# Tuning a minibinder against a secreted Enterobacterales protein

The starting design is an 88-residue minibinder that lays its strands and its second helix against a secreted protein from Enterobacterales.

Target sequence, possibly a single domain: MKLKKYLFAMGCLLIAGPSLAGQAHVCHSQPVTNTAANAALTDKTVFNCGENLSGTIPELASKGWKIVQQTDQADMSNPARTYAQLIIQKD

Starting design: GPFRLRPRPGRIDVFFEVGGEPEELLFFESEVASPGARRNFERFLMHNYRLEHGDDEALAREFRRLVRRAIREAREIFRRQRARRAAA

A model of the two together, with the target as the first chain:
């Protein structure tokens, strides 16, 4: 009896409950040919964020998503093309 | 012909023509990993196409057919890549 209680309590501590953090996703735009001044990111740039989530930054924001990181990436197969990556989070 | 997929680790460059104009797309493995992801990815590519090229219905239908083909072929390519990684 006492050993079962100890093992149960230790098992609960080792499993640690699920995080209460919000949701997060990585999103990508498609590469576009552009100049350095207008790389892949504008308000019209559409992002694919996964299974049921896509949209422009304003559309994602209207759904409650915050942009927590943005990077521009060169398309290595064609360096004149770039795409954007976002990390988005919902609190 | 002009329809070609060029695999790279975790992603595929996709090339085809619509109405004689070249299209170059980039597919990530996660975008085609599940039925829901594939449906969302097709919608996303269609939305991008219409923003860039307008609303010609015949061209949009041609683009959609080629995208659906590219998604099918990309799934198989990524499946083979995963199998090679698992065997290594």
């Amino acid at each position: 009896m006492k050993l079962k209680k100890y093992l149960f309590a230790m098992g609960c501590l080792l499993i640690a409950g699920p995080s209460l953090a919000g949701q997060a996703h990585v999103c990508h735009s498609q590469p576009v040919t552009n100049t350095a001044a207008n790389a892949a990111l504008t308000d019209k740039t559409v992002f694919n964020c996964g299974e049921n989530l896509s949209g422009t930054i304003p559309e994602l924001a209207s759904k409650g998503w915050k942009i927590v990181q943005q990077t521009d990436q060169a398309d290595m197969s064609n360096p004149a093309r770039t795409y954007a990556q976002l990390i988005i989070q919902k609190d | 012909g002009p329809f070609r997929l060029r695999p790279r680790p975790g992603r595929i460059d996709v090339f085809f023509e619509v109405g004689g104009e070249p299209e170059e797309l980039l597919f990530f493995e996660s975008e085609v990993a599940s039925p829901g992801a594939r449906r969302n990815f097709e919608r996303f590519l269609m939305h991008n196409y219409r923003l860039e090229h307008g609303d010609d219905e015949a061209l949009a239908r041609e683009f959609r057919r080629l995208v659906r083909r590219a998604i099918r072929e990309a799934r198989e390519i990524f499946r083979r890549q995963r199998a090679r990684r698992a065997a290594a």

On the binder's third strand, Glu24 and Leu26 make backbone hydrogen bonds to target Arg81 and Gln30, while Leu26 and Phe28 meet target Tyr83. The first strand reaches the target loop carrying Asp75 and Ser77. From the second helix, Asn40, Phe44 and His47 cover the target stretch from Val46 to Asn52.

All structures and binding changes here come from prediction, not measurement. Each variant makes replacements in the best binder so far, called the reference, and is compared with it.

## 1. Glu31→Tyr/Ala37→Glu

Problem: What follows from Glu31→Tyr/Ala37→Glu, in the first and second helices?

Solution: A large predicted loss. Glu31 hydrogen-bonds to target Asn48, and Ala37 grazes target Glu51. The variant cannot be placed reliably on the target, so the cause is uncertain: tyrosine may be too bulky, or the new glutamate may repel Glu51.

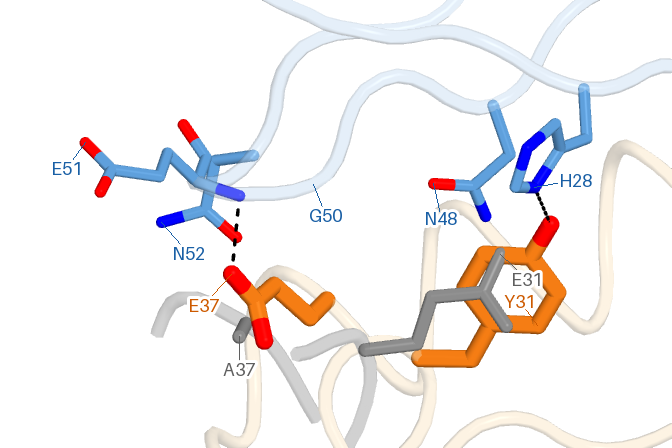
Glu31→Tyr/Ala37→Glu near target Asn48 and Glu51, with old side chains gray, new ones orange and target residues blue. Each close-up shows one of several predicted models, with close polar atoms joined by dashes; only those that persist from model to model count as bonds in the text.

## 2. Glu24→Tyr/Arg43→Ala

Problem: How does the binder respond when Glu24→Tyr/Arg43→Ala removes charges from the third strand and second helix?

Solution: The pair is predicted to be damaging. Glu24 lies against target Arg81 but also near the like-charged Asp75, while Arg43 only brushes target Asn52. No dependable complex emerges, though losing an acid beside Arg81 may outweigh any relief from repulsion.

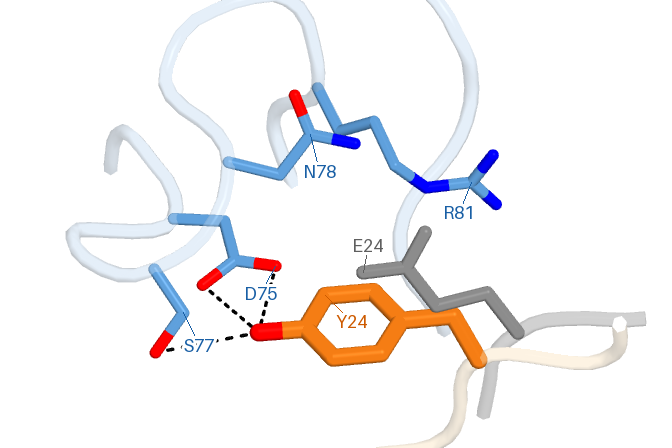
Glu24→Tyr beside target Asp75 and Arg81.

## 3. Arg6→Asp/Glu24→Arg

Problem: What happens when Arg6→Asp/Glu24→Arg reverses two charges on the strands?

Solution: Predicted binding falls sharply, and the binder's position becomes uncertain. Arg6 had hydrogen-bonded to target Ser77, which a short aspartate may not reach. Arginine at position 24 could attract target Asp75, but it would also face the positive Arg81.

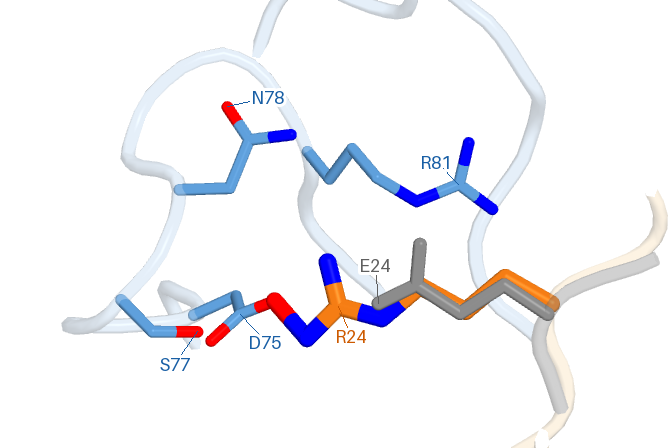
Glu24→Arg with target Asp75, Ser77 and Arg81.

## 4. Glu31→Leu/Phe44→His

Problem: How do the first two helices take Glu31→Leu/Phe44→His?

Solution: These replacements are predicted to be very damaging. Phe44 nestles among target Ser29, Gln30, Val46, Phe47 and Asn48, a site that the smaller, more polar histidine may fill poorly. Leucine also cannot reproduce the side-chain hydrogen bond from Glu31 to Asn48. Without a trustworthy model, either could be responsible.

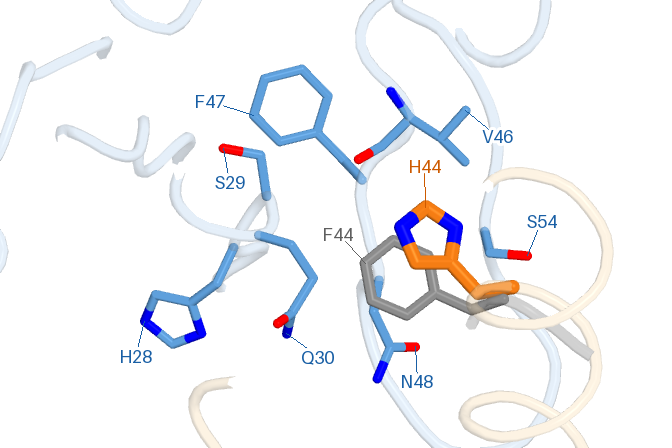
Phe44→His, overlaid on the reference pose, among target Gln30, Val46 and Asn48.

## 5. Leu26→His/Phe28→Leu

Problem: What does Leu26→His/Phe28→Leu do on the third strand?

Solution: It brings a large predicted loss, with no convincing docked arrangement. In the reference, Leu26 rests against target Pro31 and Tyr83, and Phe28 against His28 and Tyr83. These target rings probably favor broad nonpolar cover, which the variant makes smaller and more polar.

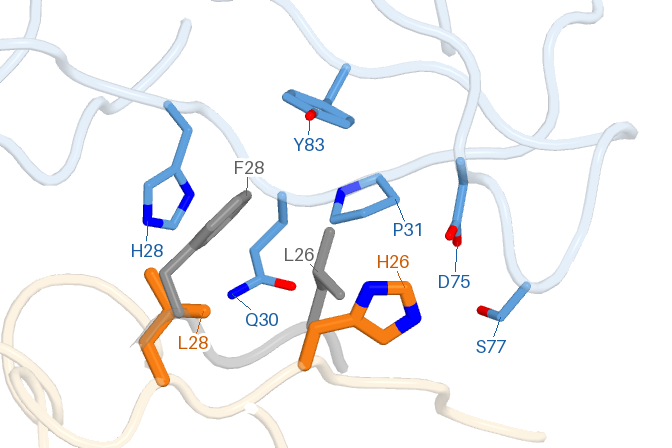
Leu26→His/Phe28→Leu facing target His28, Pro31 and Tyr83.

## 6. Arg8→Met/Phe44→Leu

Problem: Arg8→Met/Phe44→Leu puts aliphatic side chains on the first strand and second helix. What is the effect?

Solution: The predicted loss is severe. Methionine cannot keep the salt bridge from Arg8 to target Asp75, and leucine offers less surface than the Phe44 ring. The variant's placement is unresolved, so the two effects cannot be separated.

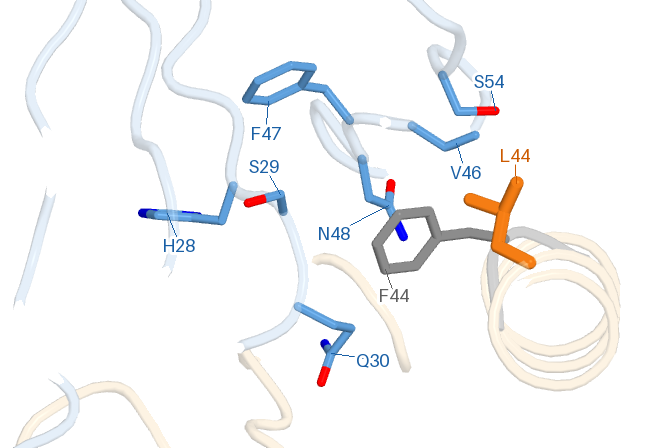
Phe44→Leu amid target Ser29, Val46 and Phe47.

## 7. Leu26→Asn/Ala37→Gly

Problem: How does Leu26→Asn/Ala37→Gly, in the third strand and second helix, compare with the reference?

Solution: It gives a predicted loss and no well-defined complex. Asparagine is close to leucine in size, but would put a polar amide against target Pro31 and Tyr83. Ala37 hardly meets the target, so any cost of glycine may come from loosening the helix.

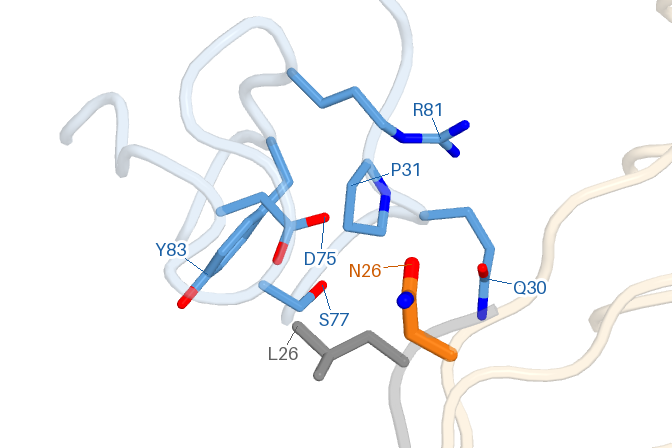
Leu26→Asn near target Gln30, Pro31 and Tyr83.

## 8. Asn40→Ser/Phe41→His

Problem: What comes of changing neighbors in the second helix with Asn40→Ser/Phe41→His?

Solution: The variant is predicted to be strongly damaging. Asn40 hydrogen-bonds to target Asn48 and the Gly50 backbone, a span that serine may be too short to bridge. Phe41 only skims target Gln30 and Asn48, but might support the binder's fold. Both ideas are tentative, since the new contacts cannot be established.

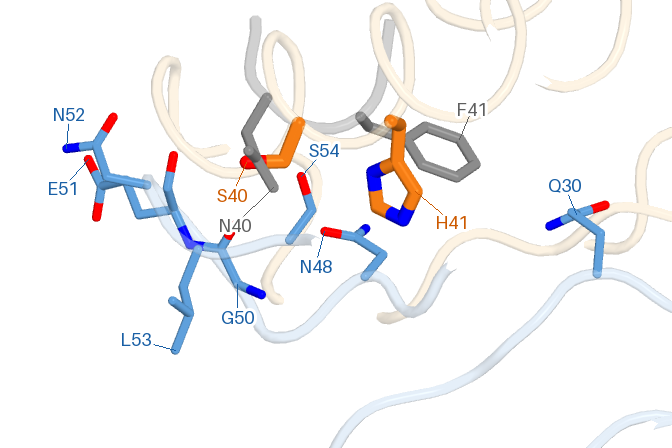
Asn40→Ser/Phe41→His, overlaid on the reference pose, by target Gln30, Asn48 and Gly50.

## 9. Glu31→Asp/Ser34→Thr

Problem: What results from Glu31→Asp/Ser34→Thr, in the first helix and the following loop?

Solution: A predicted gain. Asp31 keeps the hydrogen bond to target Asn48, and Thr34 keeps the one to target Glu51, so the contacts alone do not explain it. The shorter acid and branched threonine may hold those bonds with less freedom of movement. Both replacements carry forward in the new reference.

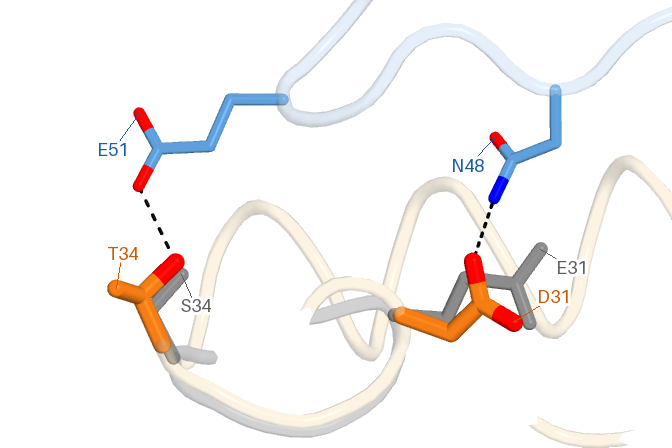
Glu31→Asp/Ser34→Thr with target Asn48 and Glu51.

## 10. Glu24→Tyr/Phe41→Thr

Problem: Glu24→Tyr/Phe41→Thr adds a ring to the third strand and removes one from the second helix. How does it fare?

Solution: A heavy loss is predicted, and the binder finds no reliable placement. Tyrosine again removes the acid beside target Arg81. Threonine, small and a poor helix former, may also disturb the structure around Phe41, whose direct contact with the target is slight.

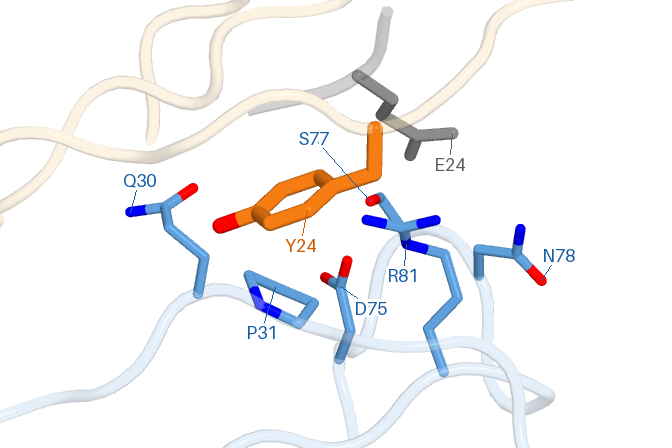
Glu24→Tyr, overlaid on the reference pose, near target Pro31, Asp75 and Arg81.

## 11. Gly36→Ala/Phe41→Gln

Problem: How does the second helix respond to Gly36→Ala/Phe41→Gln?

Solution: This pair is predicted to be highly damaging. Gly36 sits at the fringe of target Glu51, and Phe41 at the fringe of Gln30 and Asn48. Such faint contacts explain little, and the variant yields no credible complex. Lost hydrophobic support within the binder is one possibility.

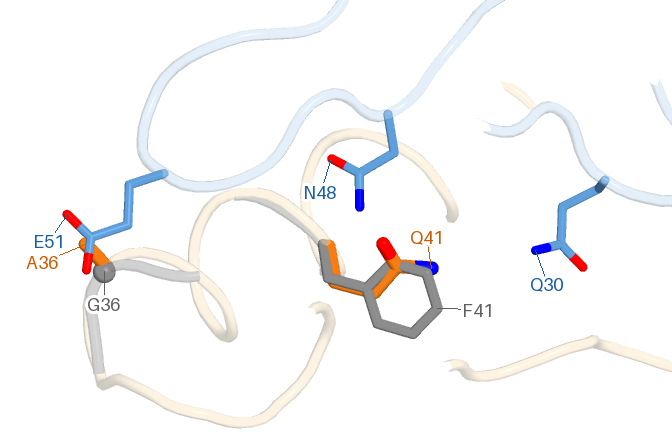
Gly36→Ala/Phe41→Gln, overlaid on the reference pose, beside target Gln30, Asn48 and Glu51.

## 12. His47→Arg/Leu51→Gln

Problem: Farther along that helix, what does His47→Arg/Leu51→Gln do?

Solution: It produces a large predicted gain. Arg47 retains histidine's contact with target Val46 and adds a salt bridge to target Glu59. Where Leu51 merely brushed Val46, Gln51 hydrogen-bonds to the backbone of target Lys44. Long polar side chains seem to reach unused partners here, though neither can take sole credit. This variant becomes the reference.

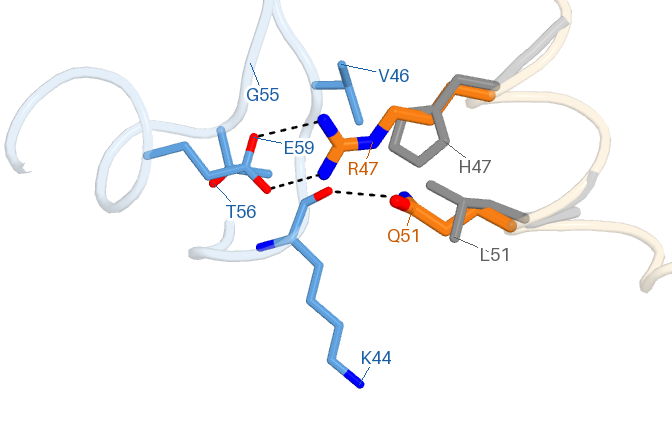
His47→Arg/Leu51→Gln with target Lys44, Val46 and Glu59.

## 13. Gly36→Ala/Arg69→Ala

Problem: What happens with Gly36→Ala/Arg69→Ala, in the second and third helices?

Solution: The pair is predicted to be tolerated, with binding essentially unchanged. Ala36 leans on target Glu51 more than glycine did, while position 69 has no lasting target contact in either form. This suggests that Phe41→Gln was the main liability in variant 11. The reference stays as it is.

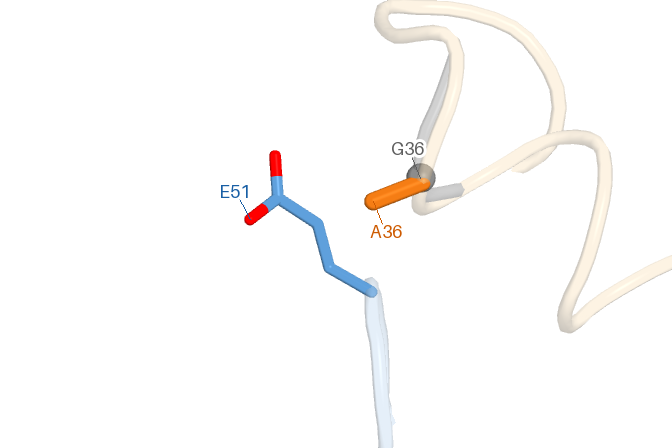
Gly36→Ala next to target Glu51.

## 14. Leu26→Val/Phe44→Leu

Problem: Leu26→Val/Phe44→Leu trims a strand residue and a helix residue while keeping both hydrophobic. What is the result?

Solution: A steep predicted loss. Val26 keeps the backbone bond to target Gln30 and the contact with Pro31, but no longer reaches Tyr83. Leu44 holds target Val46 and Asn48 while giving up Ser29, Gln30 and Phe47. Size and shape therefore appear to matter as well as hydrophobicity.

Elsewhere, binder Arg6 and Arg8 release target Ser77 and Asp75, and binder Arg11 leaves Tyr83 to take over those partners. Binder Asp31 gains a hydrogen bond to target His28. These new bonds apparently do not compensate.

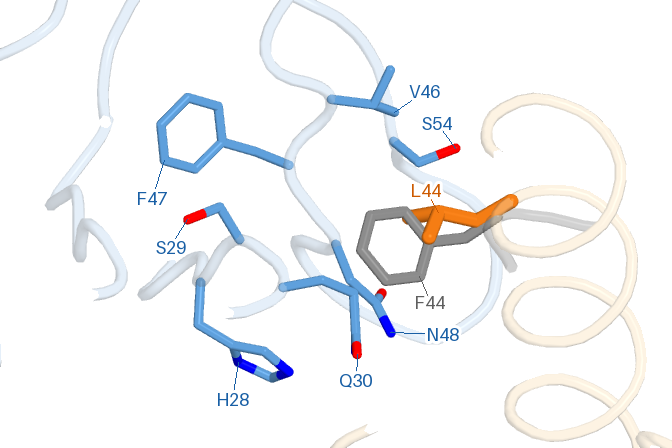
Phe44→Leu with target Ser29, Gln30, Val46, Phe47 and Asn48.

## 15. Glu24→Phe/Arg47→Tyr

Problem: What if Glu24→Phe/Arg47→Tyr exchanges charges for rings on the third strand and second helix?

Solution: The exchange is predicted to be severely damaging. Phe24 lies against target Pro31 and Arg81, but lacks the backbone bond and salt bridge that Glu24 makes to Arg81 in the current reference. Tyr47 keeps target Val46 but loses the bridge to Glu59. Binder Arg6, Arg8 and Arg11 also lose their polar links. Nonpolar contact seems a poor substitute for these charge pairs.

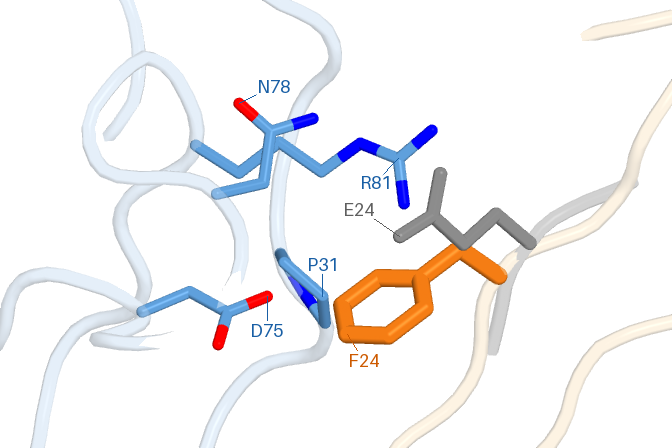
Glu24→Phe beside target Pro31, Asp75 and Arg81.

## 16. Arg8→Tyr/Leu25→Phe

Problem: How do the first and third strands take the rings of Arg8→Tyr/Leu25→Phe?

Solution: Predicted binding holds about level, and the reference is retained. Tyr8 trades the salt bridge with target Asp75 for contact with Ser77, while position 25 still just grazes target Gln30. The hydrogen bonds from binder Arg6 to Ser77 and from the Glu24 backbone to Arg81 also disappear. These links may be dispensable, or the new contact may offset them.

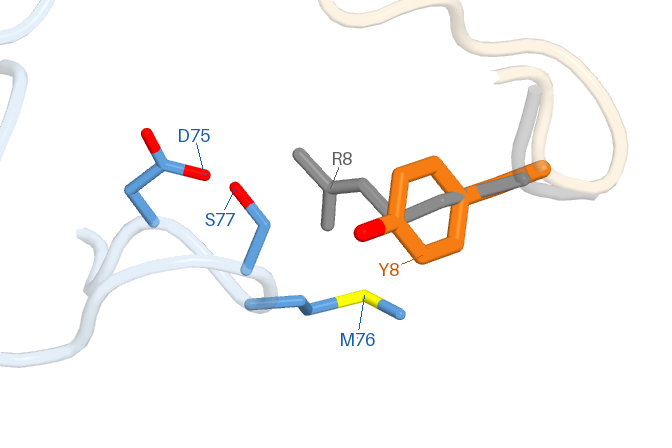
Arg8→Tyr near target Asp75, Met76 and Ser77.

## 17. Leu25→Ile/Leu26→Gly

Problem: What is the effect of Leu25→Ile/Leu26→Gly, side by side on the third strand?

Solution: The predicted loss is large, and the binding arrangement is left uncertain. Leu25 has little contact with the target, so suspicion falls on Gly26. It offers no side chain to target Pro31 and Tyr83, and may slacken the strand that bonds to Gln30.

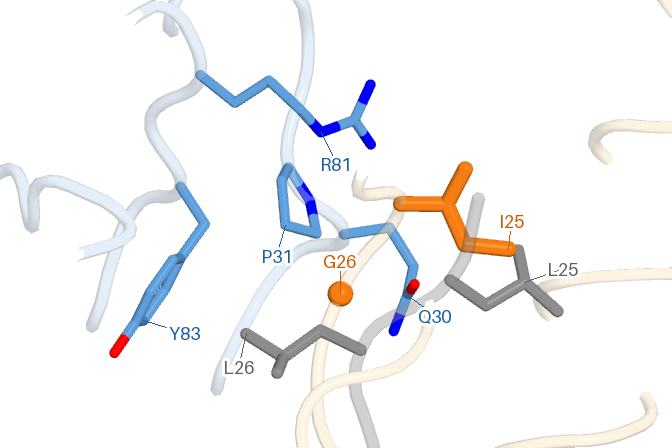
Leu25→Ile/Leu26→Gly, overlaid on the reference pose, facing target Gln30, Pro31 and Tyr83.

## 18. Arg8→Lys/Arg47→Gln

Problem: What follows when Arg8→Lys/Arg47→Gln replaces arginines on the first strand and second helix?

Solution: A loss is predicted. Lys8 drops the bridge to target Asp75 and only skims Ser77, which binder Arg6 also releases. Gln47 stays against target Val46 but cannot form a salt bridge with Glu59. Since variant 16 tolerates similar losses on the first strand, position 47 is the likelier cause.

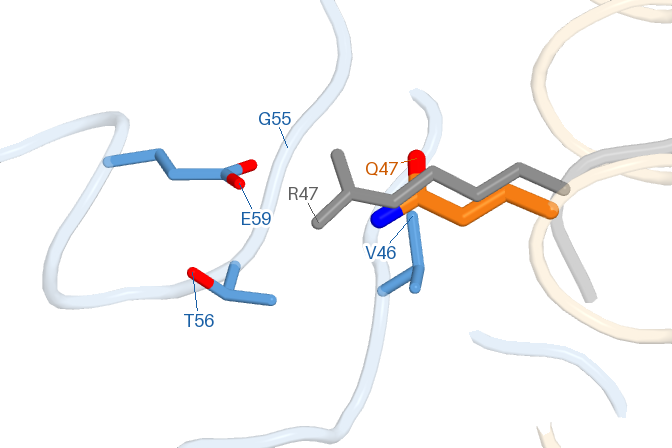
Arg47→Gln with target Val46 and Glu59.

## What this target wants from a binder

The best design is variant 12, which carries Glu31→Asp/Ser34→Thr/His47→Arg/Leu51→Gln. Together these are predicted to be highly advantageous over the start, and the interface is modelled with confidence.

Final design: GPFRLRPRPGRIDVFFEVGGEPEELLFFESDVATPGARRNFERFLMRNYRQEHGDDEALAREFRRLVRRAIREAREIFRRQRARRAAA

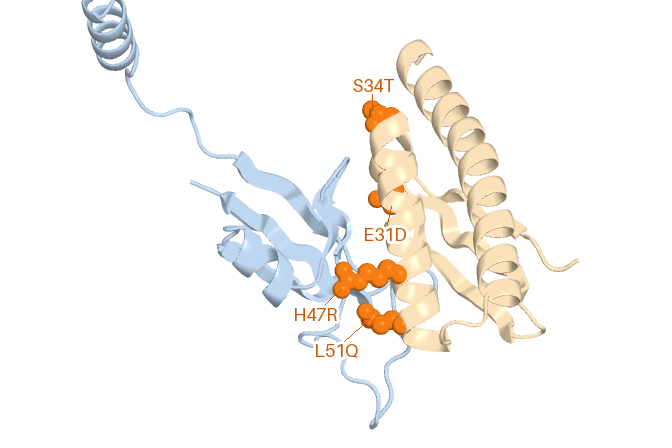
The whole final complex, with the target pale blue, the binder pale orange and side chains that differ from the start as orange spheres.

The predictions favor a well-filled hydrophobic center: binder Leu26 and Phe28 against target Pro31, His28 and Tyr83, and Phe44 between the target segments around Gln30 and Val46. Because replacements always come in pairs, each individual preference is an inference.

Around that center, they favor matched polar groups. Binder Asp31 and Asn40 hydrogen-bond to target Asn48, Thr34 to Glu51, and Gln51 to the Lys44 backbone. An acid at binder position 24 suits target Arg81, and a long positive side chain at 47 suits Glu59. Binder positions 8, 25, 36 and 69 show some latitude.

The predictions argue against making Leu26, Phe28 or Phe44 smaller or more polar, shortening Asn40, placing bulky nonpolar groups at 31, or removing the charges at 24 and 47. They also favor keeping Phe41: it scarcely meets the target, yet every variant that replaces it shows a large predicted loss.